# Fitting an antibody Fv to the basic face of a homeodomain

A surface crowded with lysine and arginine is awkward to bind: its side chains are long, flexible and well hydrated, and a partner must compensate for the water it displaces. The target, a homeobox domain-containing protein from Bilateria, presented such a surface along a helix, with some glutamates and a small hydrophobic patch nearby. All structures and binding effects described here were computed, not measured.

Target sequence: MGRNQKRKRRHRTIFTEEQLEQLEATFEKTHYPDVMLREELALKVDLKEERVEVWFKNRRAKWRKQKREQQEATKRAAAAAAAASADRAMRDREEKARRKIARSKKSITETS

Starting antibody Fv: VH: DVQLQESGPSLVKPSQTLSLTCSVTGDSKTILFWSWIRKFPGNRLEYMGYVLYDEFTDYNPSLKSRISITRDTSKNQYYLDLNSVTTEDTATYYCANEALRYWGQGTLVTVSA VL: DIVLTQSPATLSVTPGNSVSLSCRASQSIKNTLHWYQQKSHESPRLLIKFATKLLSGIPSRFSGSGSGTDFTLSINSVETEDFGMYFCQQDGSDPDTFGGGTKLEIK

The predicted pose of the binder on its target:
């Protein structure tokens, strides 16, 4: 029998799949269930209300982190776009300055 | 009941990494996540971050490039690593569960040359 | 970050009198505000969660009220063991933050 042990098999036995399904379904309806909804859900999934409360706090934290990461990605994309626009504006000014210098040199050589 | 205890060095030099361990003992009730909180001189508390039972982490943005919180479930231990410390990181460090009902006793870490 | 402003910073009281401690949030956090007591050389102790829910084992002289941005911890007839620091903490917005604390001391 070959040993094929995965490092992560031991860390997830706190909730059954059926419990998680019901908890997730409720989270889609509201991120902040009131005490009555938490007690109702706790009975339905056979968990203490305290555990339901902690699950929702964890789930909100995950959702909020996802939202922050999306917002930071949006800011980074906007900053990159602004930097690219500024770069193009600077290149345009440099090219214009080079043309002006070239035109001045042409004027000098044509002066007799 | 669940008991938490912090352990690690009480003195760390500037620029080093502060490493602390939170050991969990007591009843076999499963705790969903661990938080690290620190209390500065002057009674200011700062929530540092946490690790969940499924290894999801989230850190206070003020620390995000310097902090790592990890766990070893086979040992019932949770770890804080804080890189590149300065004297401003001198504080009492606590581990606590997410409900913040159970806290460790705290460990004072002084950062000094 | 949500700033929690606690007032007063220090409250001197004679045992037997009642007090109220204020915590104001910089923006609405609904009821995700929690109260802790920390005595000298002890770890914080959770007293009240979700603004009003008194934890089991905490004396009934403690109570909490408020929602949104304004929250109050009340202690009816302060006892000598109540002196120490009181902190509010919010977990409705990232990152979790704590108030600066109110020191309850003997007059």
């Amino acid at each position: 029998m070959g040993r094929n042990q995965k490092r992560k098999r031991r860390h997830r036995t706190i909730f059954t799949e059926e419990q998680l399904e019901q908890l997730e379904a409720t989270f889609e309806k509201t991120h902040y269930p009131d005490v009555m909804l938490r007690e109702e859900l706790a009975l339905k999934v056979d968990l203490k209300e305290e555990r339901v409360e902690v699950w929702f706090k964890n789930r909100r934290a995950k959702w909020r982190k996802q939202k922050r990461e999306q917002q930071e990605a949006t800011k980074r994309a906007a900053a990159a776009a602004a930097a690219a626009s500024a770069d193009r504006a600077m290149r345009d000014r440099e090219e214009k300055a080079r043309r002006k210098i070239a035109r001045s040199k042409k004027s000098i050589t044509e002066t007799s | 009941d669940v008991q938490l205890q912090e352990s690690g060095p009480s003195l760390v030099k500037p620029s080093q990494t502060l490493s602390l361990t939170c050991s969990v003992t007591g009843d076999s009730k499963t705790i969903l996540f661990w938080s690290w909180i620190r209390k500065f001189p002057g009674n200011r508390l700062e929530y540092m971050g946490y690790v969940l039972y499924d290894e999801f982490t989230d850190y206070n943005p003020s620390l995000k490039s310097r902090i790592s919180i990890t766990r070893d479930t086979s040992k019932n231990q949770y770890y804080l690593d804080l890189n590149s410390v300065t004297t401003e990181d001198t504080a009492t460090y606590y581990c606590a569960n997410e409900a913040l009902r159970y806290w460790g006793q705290g460990t004072l870490v002084t950062v000094s040359a | 970050d949500i700033v929690l402003t606690q007032s007063p910073a220090t409250l001197s009281v004679t045992p037997g009198n009642s007090v109220s401690l204020s915590c104001r949030a910089s923006q609405s956090i609904k009821n995700t505000l929690h109260w802790y007591q920390q005595k000298s050389h002890e770890s914080p102790r959770l007293l009240i969660k979700f603004a009003t829910k008194l934890l089991s084992g905490i004396p009934s002289r403690f109570s909490g009220s408020g929602s949104g941005t304004d929250f109050t911890l009340s202690i009816n007839s302060v006892e000598t063991e109540d002196f120490g620091m009181y902190f509010c903490q919010q977990d409705g917005s990232d990152p979790d933050t704590f108030g600066g604390g109110t020191k309850l001391e003997i007059k």

Binder residues are labelled heavy or light and numbered sequentially along each chain, without an antibody numbering scheme. Each candidate was made from, and compared with, the template, meaning the best design up to that point.

## Heavy-chain loops along the helix and hydrophobic patch

The first candidate changed heavy aspartate 54 to leucine and light serine 93 to glutamate. The aspartate, in CDR-H2, had formed a salt bridge with target Lys62, while the serine, in CDR-L3, had no consistent contact. Per the model, the pair probably lowered affinity. No reliable binding geometry emerged, and the template stayed. Loss of the salt bridge was a plausible cause, although neither substitution was tested alone.

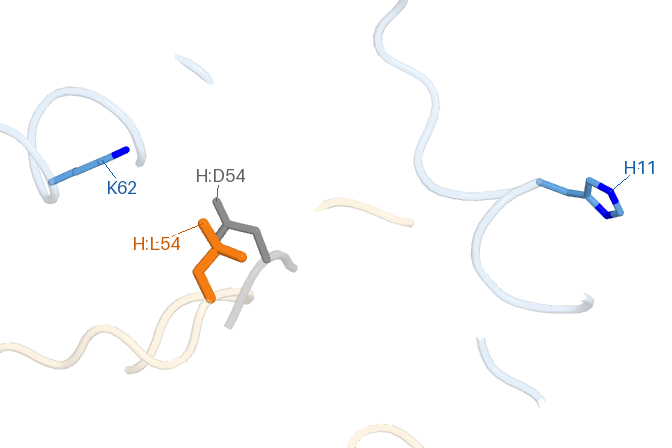
Heavy aspartate 54 to leucine, with the old side chain in gray, the new one in orange, and target His11 and Lys62 in blue. Only one of the repeated predictions is pictured each time, with dashes for its possible hydrogen bonds; some don't hold up in repeat predictions, and the text doesn't count them.

The next candidate changed heavy phenylalanine 56 to lysine, replacing a CDR-H2 ring that had rested against target Lys62 and Lys65. Once lysine was introduced, the Fv became a far weaker binder in the prediction. It could not be placed with confidence and was dropped. The substitution probably removed packing against the lysines' hydrocarbon stems while adding a repelling charge.

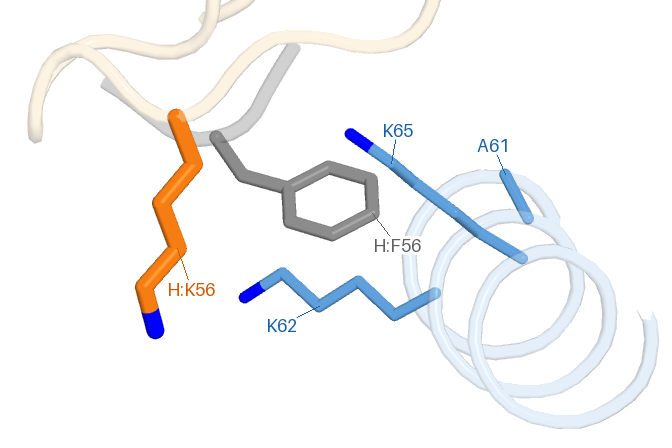
Heavy phenylalanine 56 to lysine, laid onto the template's pose beside target Ala61, Lys62 and Lys65.

In CDR-H1, heavy leucine 32 to isoleucine reshaped a side chain that had touched target Ile14, Phe15 and Val54. With this modification, predicted affinity held about steady. Isoleucine kept target Phe15 and Val54 and exchanged Ile14 for Asn58, apparently an even trade between side chains of equal size. The template kept leucine.

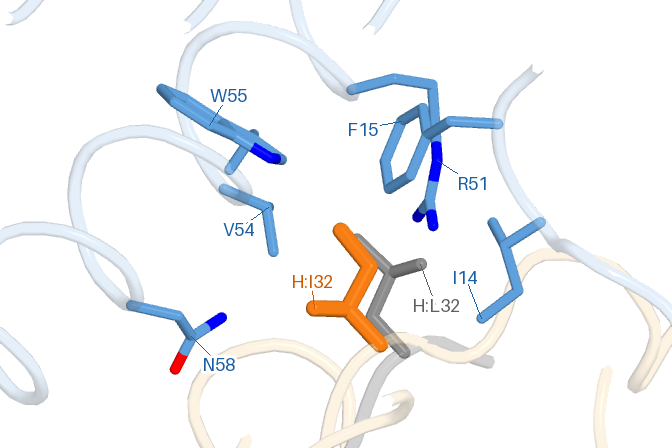
Heavy leucine 32 to isoleucine among target Ile14, Phe15, Arg51, Val54, Trp55 and Asn58.

## CDR-L3 and CDR-H2 opposite the target's lysines and arginines

Light aspartate 96 to lysine reversed a CDR-L3 charge that had only grazed target Lys57. Introduced into the binder, it compromised computed affinity and was not kept. The complex was too uncertain to yield contacts, but repulsion from target Lys57 was a reasonable inference, since charges interact without close packing.

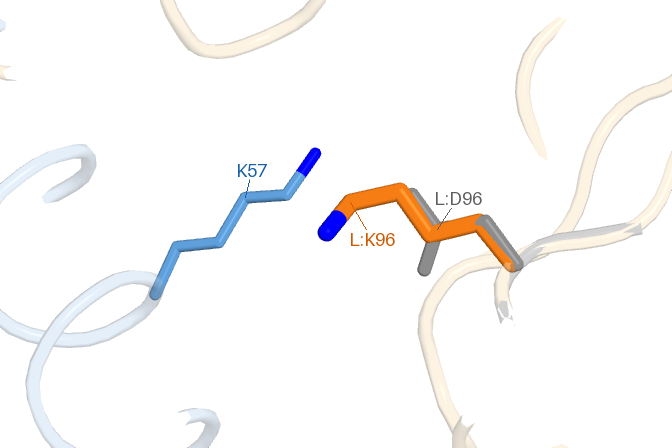
Light aspartate 96 to lysine, laid onto the template's pose near target Lys57.

Heavy aspartate 58 to histidine altered a CDR-H2 residue that had lain against target Lys65 and formed a salt bridge with Arg68. For modelled binding, the substitution was detrimental. It gave no dependable structure, and aspartate stayed. Histidine, mostly uncharged at neutral pH, presumably could not replace the ion pair.

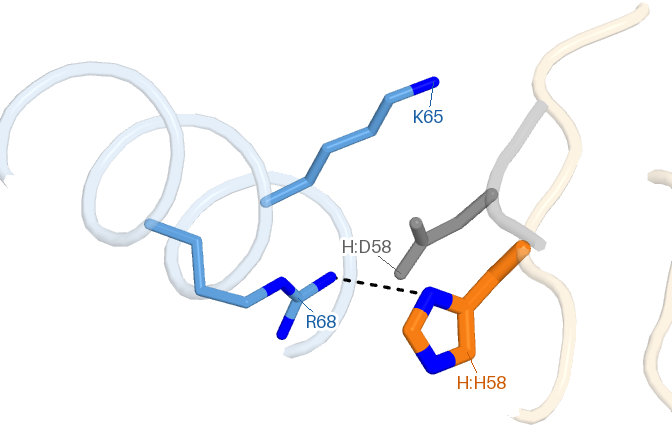
Heavy aspartate 58 to histidine beside target Lys65 and Arg68.

Heavy phenylalanine 56 to isoleucine put a branched aliphatic group in place of the ring on target Lys62 and Lys65. The predicted verdict was a loss. The new contacts could not be established, and the template was unchanged. Hydrophobicity alone seemed insufficient, perhaps because a flat aromatic face better supports lysine side chains.

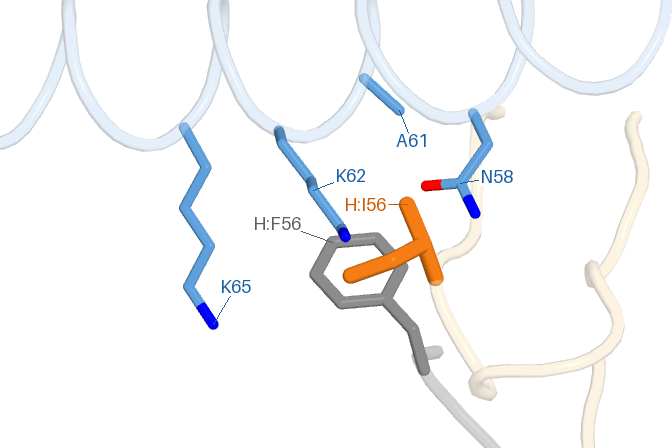
Heavy phenylalanine 56 to isoleucine with target Asn58, Ala61, Lys62 and Lys65.

## The light-chain loops and CDR-H3

Light glycine 92 to serine added a side chain where CDR-L3 had brushed target Tyr32 and Arg64. According to the model, this probably left affinity much as it was. The serine made a backbone hydrogen bond to target Arg64, but the contact brought no evident advantage, and glycine was retained.

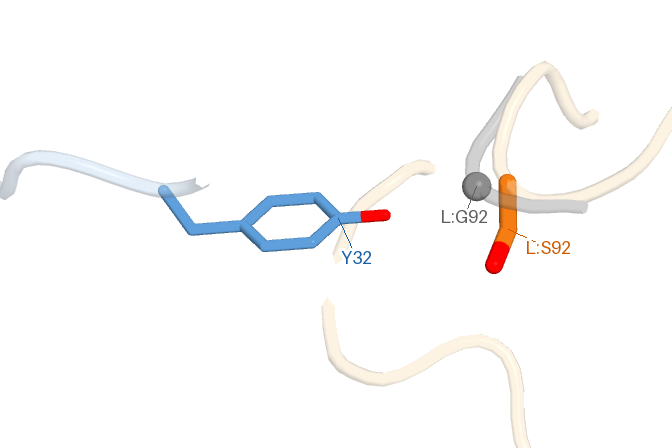
Light glycine 92 to serine near target Tyr32.

In CDR-H3, heavy glutamate 98 to serine removed an acid in marginal contact with target Val54. With serine in place, the Fv became a weaker predicted binder. Its placement was unreliable, and it was set aside. The old contact did not explain the result, though longer-range attraction to the basic helix may have mattered.

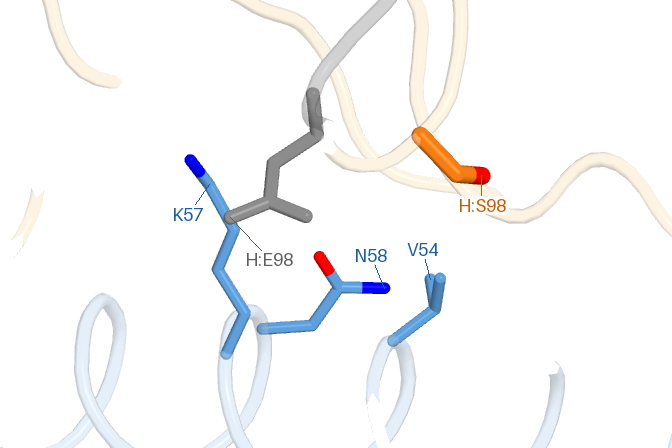
Heavy glutamate 98 to serine with target Val54, Lys57 and Asn58.

Light aspartate 94 to arginine changed a CDR-L3 residue that had packed against target Arg64 and Arg68 and formed salt bridges with both. Through this substitution, computed affinity fell. No convincing arrangement was found, and aspartate remained. Arginine probably turned attraction into repulsion.

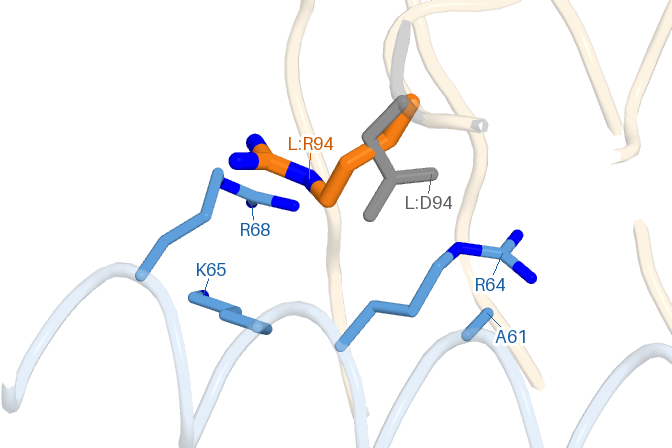
Light aspartate 94 to arginine, laid onto the template's pose beside target Ala61, Arg64, Lys65 and Arg68.

Another candidate combined light lysine 53 to tyrosine, in CDR-L2, with light aspartate 91 to glycine, in CDR-L3. The lysine had formed a salt bridge with target Glu49, and the aspartate had packed and paired with target Lys57. Together, the substitutions reduced expected affinity. The binding geometry was unresolved, and neither was carried forward. Losing either ion pair, or loosening the loop with glycine, could have been responsible.

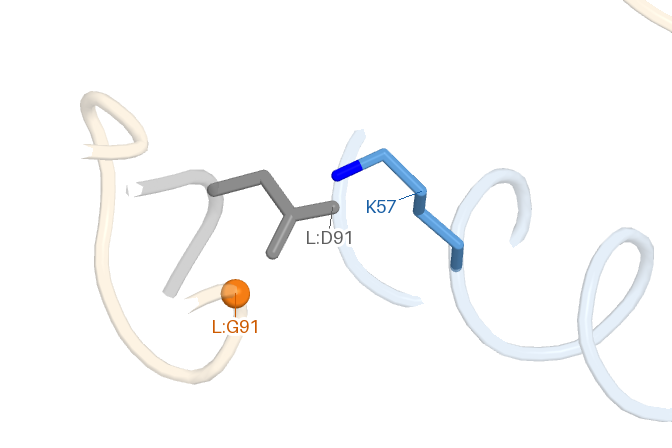
Light aspartate 91 to glycine beside target Lys57.

## CDR-H1 and CDR-H2, from target Ile14 to Lys65

Heavy threonine 30 to isoleucine changed a CDR-H1 residue that had made a backbone hydrogen bond to target Arg51. For predicted binding, this was beneficial, and the candidate became the template. Isoleucine preserved that bond and packed against target Ile14. Nearby, heavy Leu32 gave up target Ile14 and gained a backbone hydrogen bond to Asn58. A larger nonpolar side chain probably suited the edge of the hydrophobic patch.

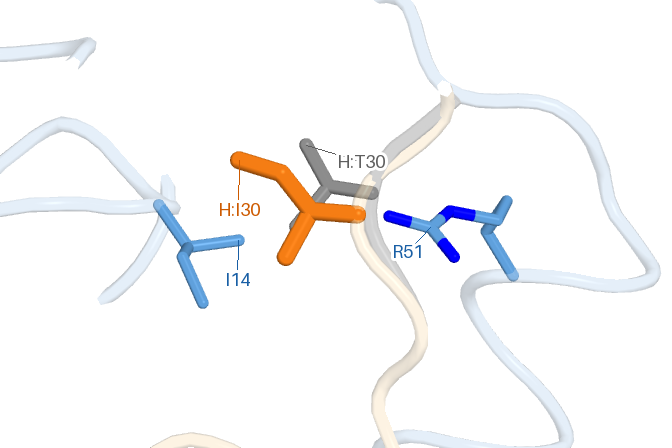
Heavy threonine 30 to isoleucine with target Ile14 and Arg51.

In the same loop, heavy leucine 32 to valine was paired with heavy phenylalanine 33 to tyrosine. The leucine had touched target Phe15, Arg51 and Val54, besides its backbone bond to Asn58, and the phenylalanine had rested on target Lys57 and Asn58. The computed verdict was a large loss. No trustworthy complex resulted, so the template stood. Valine may have been too short for the patch, or the tyrosine hydroxyl hard to accommodate, but the effects could not be separated.

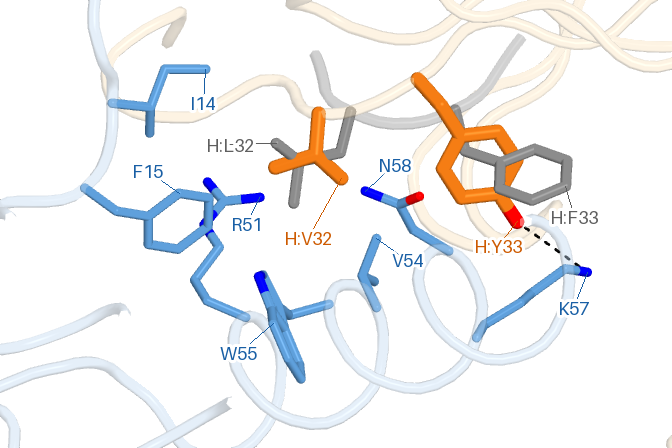
Heavy leucine 32 to valine and heavy phenylalanine 33 to tyrosine among target Ile14, Phe15, Arg51, Val54, Trp55, Lys57 and Asn58.

Heavy threonine 57 to phenylalanine enlarged a CDR-H2 residue whose contact had been a backbone hydrogen bond to target Lys65. Per the model, it probably boosted affinity, and it joined heavy Ile30 in the template. Phenylalanine made only the same backbone bond. Elsewhere, heavy Leu32 regained target Ile14, heavy Phe33 lost target Asn58, and light Lys53 lost its salt bridge to target Glu49. These contacts did not explain the gain; an effect on loop shape was possible.

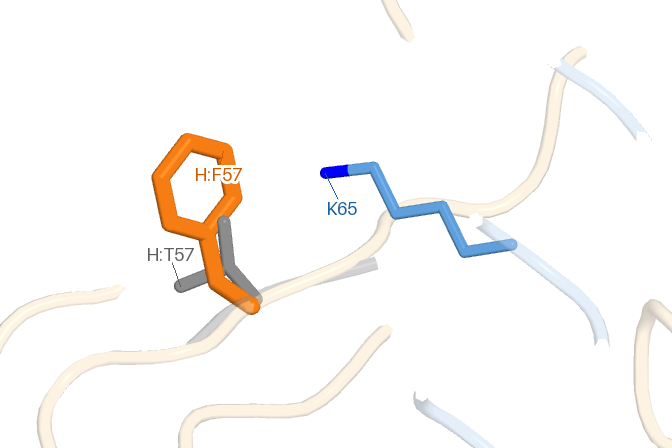
Heavy threonine 57 to phenylalanine near target Lys65.

Next door, heavy phenylalanine 56 to glycine removed the side chain lying on target Lys62 and Lys65. Once glycine was introduced, the Fv was predicted to bind more weakly, and the candidate was dropped. Glycine made no lasting contact, although heavy Phe33 recovered target Asn58 and light Asp96 gained a salt bridge to target Lys57. As with lysine and isoleucine here, loss of the aromatic surface was the likely cost.

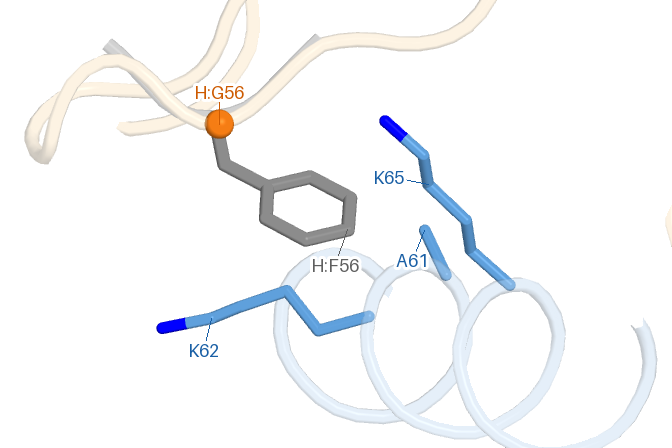
Heavy phenylalanine 56 to glycine with target Ala61, Lys62 and Lys65.

In CDR-H1, heavy serine 28 to glutamate came with heavy phenylalanine 33 to glutamate. The serine had lacked a stable contact, and the phenylalanine had packed against target Lys57. With these modifications, predicted affinity rose, and both entered the template. Heavy Glu28 packed against target Arg51 and formed a salt bridge with it, while heavy Glu33 paired with target Lys57 and hydrogen-bonded to Asn58.

The Fv also shifted on the target. Heavy Ile30 reached target Leu47, and target Trp55 gained packing from heavy Leu32 and a hydrogen bond with heavy Tyr53. Heavy Leu32 lost its backbone bond to target Asn58, and light Asp91 its salt bridge to target Lys57. Better charge matching and the new packing probably both helped, but neither glutamate could be credited alone.

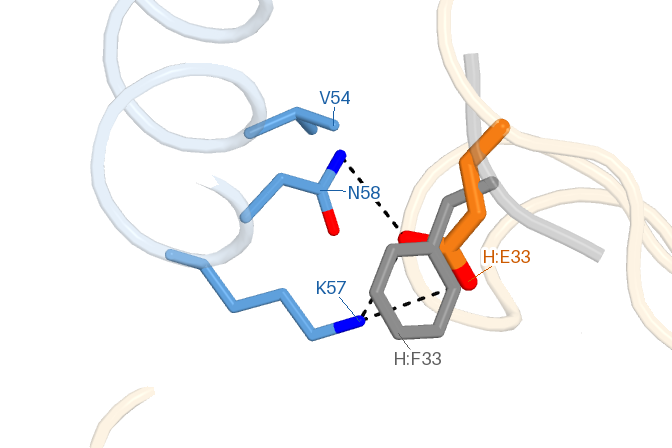
Heavy phenylalanine 33 to glutamate with target Val54, Lys57 and Asn58.

## The interface as a whole

The best design carried heavy Glu28, Ile30, Glu33 and Phe57. It was predicted to be a far better binder than the starting Fv, and its interface was modelled with confidence.

Final sequence: VH: DVQLQESGPSLVKPSQTLSLTCSVTGDEKIILEWSWIRKFPGNRLEYMGYVLYDEFFDYNPSLKSRISITRDTSKNQYYLDLNSVTTEDTATYYCANEALRYWGQGTLVTVSA VL: DIVLTQSPATLSVTPGNSVSLSCRASQSIKNTLHWYQQKSHESPRLLIKFATKLLSGIPSRFSGSGSGTDFTLSINSVETEDFGMYFCQQDGSDPDTFGGGTKLEIK

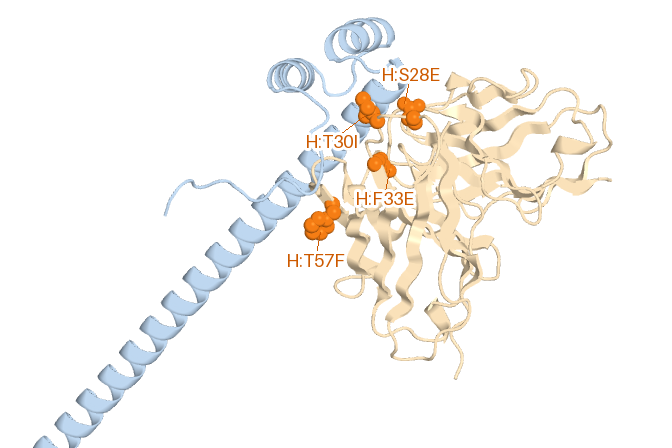
The whole final complex, with the target in pale blue, the binder in pale orange, and side chains that differ from the start as orange spheres.

The predictions favored acids spread along the basic helix. In the final model, heavy Glu28 and Glu98 paired with target Arg51, heavy Glu33 with target Lys57, heavy Asp54 with target Lys62, heavy Asp58 with target Lys65 and Arg68, and light Asp94 with target Arg64 and Arg68. Positive charge had a place opposite the target's acids: light Lys49 and Lys53 met target Glu53, and light Lys53 again reached target Glu49, though close to the like charge of target Arg38.

They also favored well-fitted nonpolar groups: an aromatic ring at heavy 56 against target Lys62 and Lys65, isoleucine at heavy 30, and leucine or isoleucine at heavy 32. Heavy Ile30 and Leu32 joined heavy Tyr53 on the patch around target Ile14, Phe15 and Trp55. Phenylalanine was preferred to threonine at heavy 57, for unclear reasons.

The predictions argued against adding lysine or arginine opposite the basic residues, removing acids that faced them even with little direct contact, and giving up the ring at heavy 56.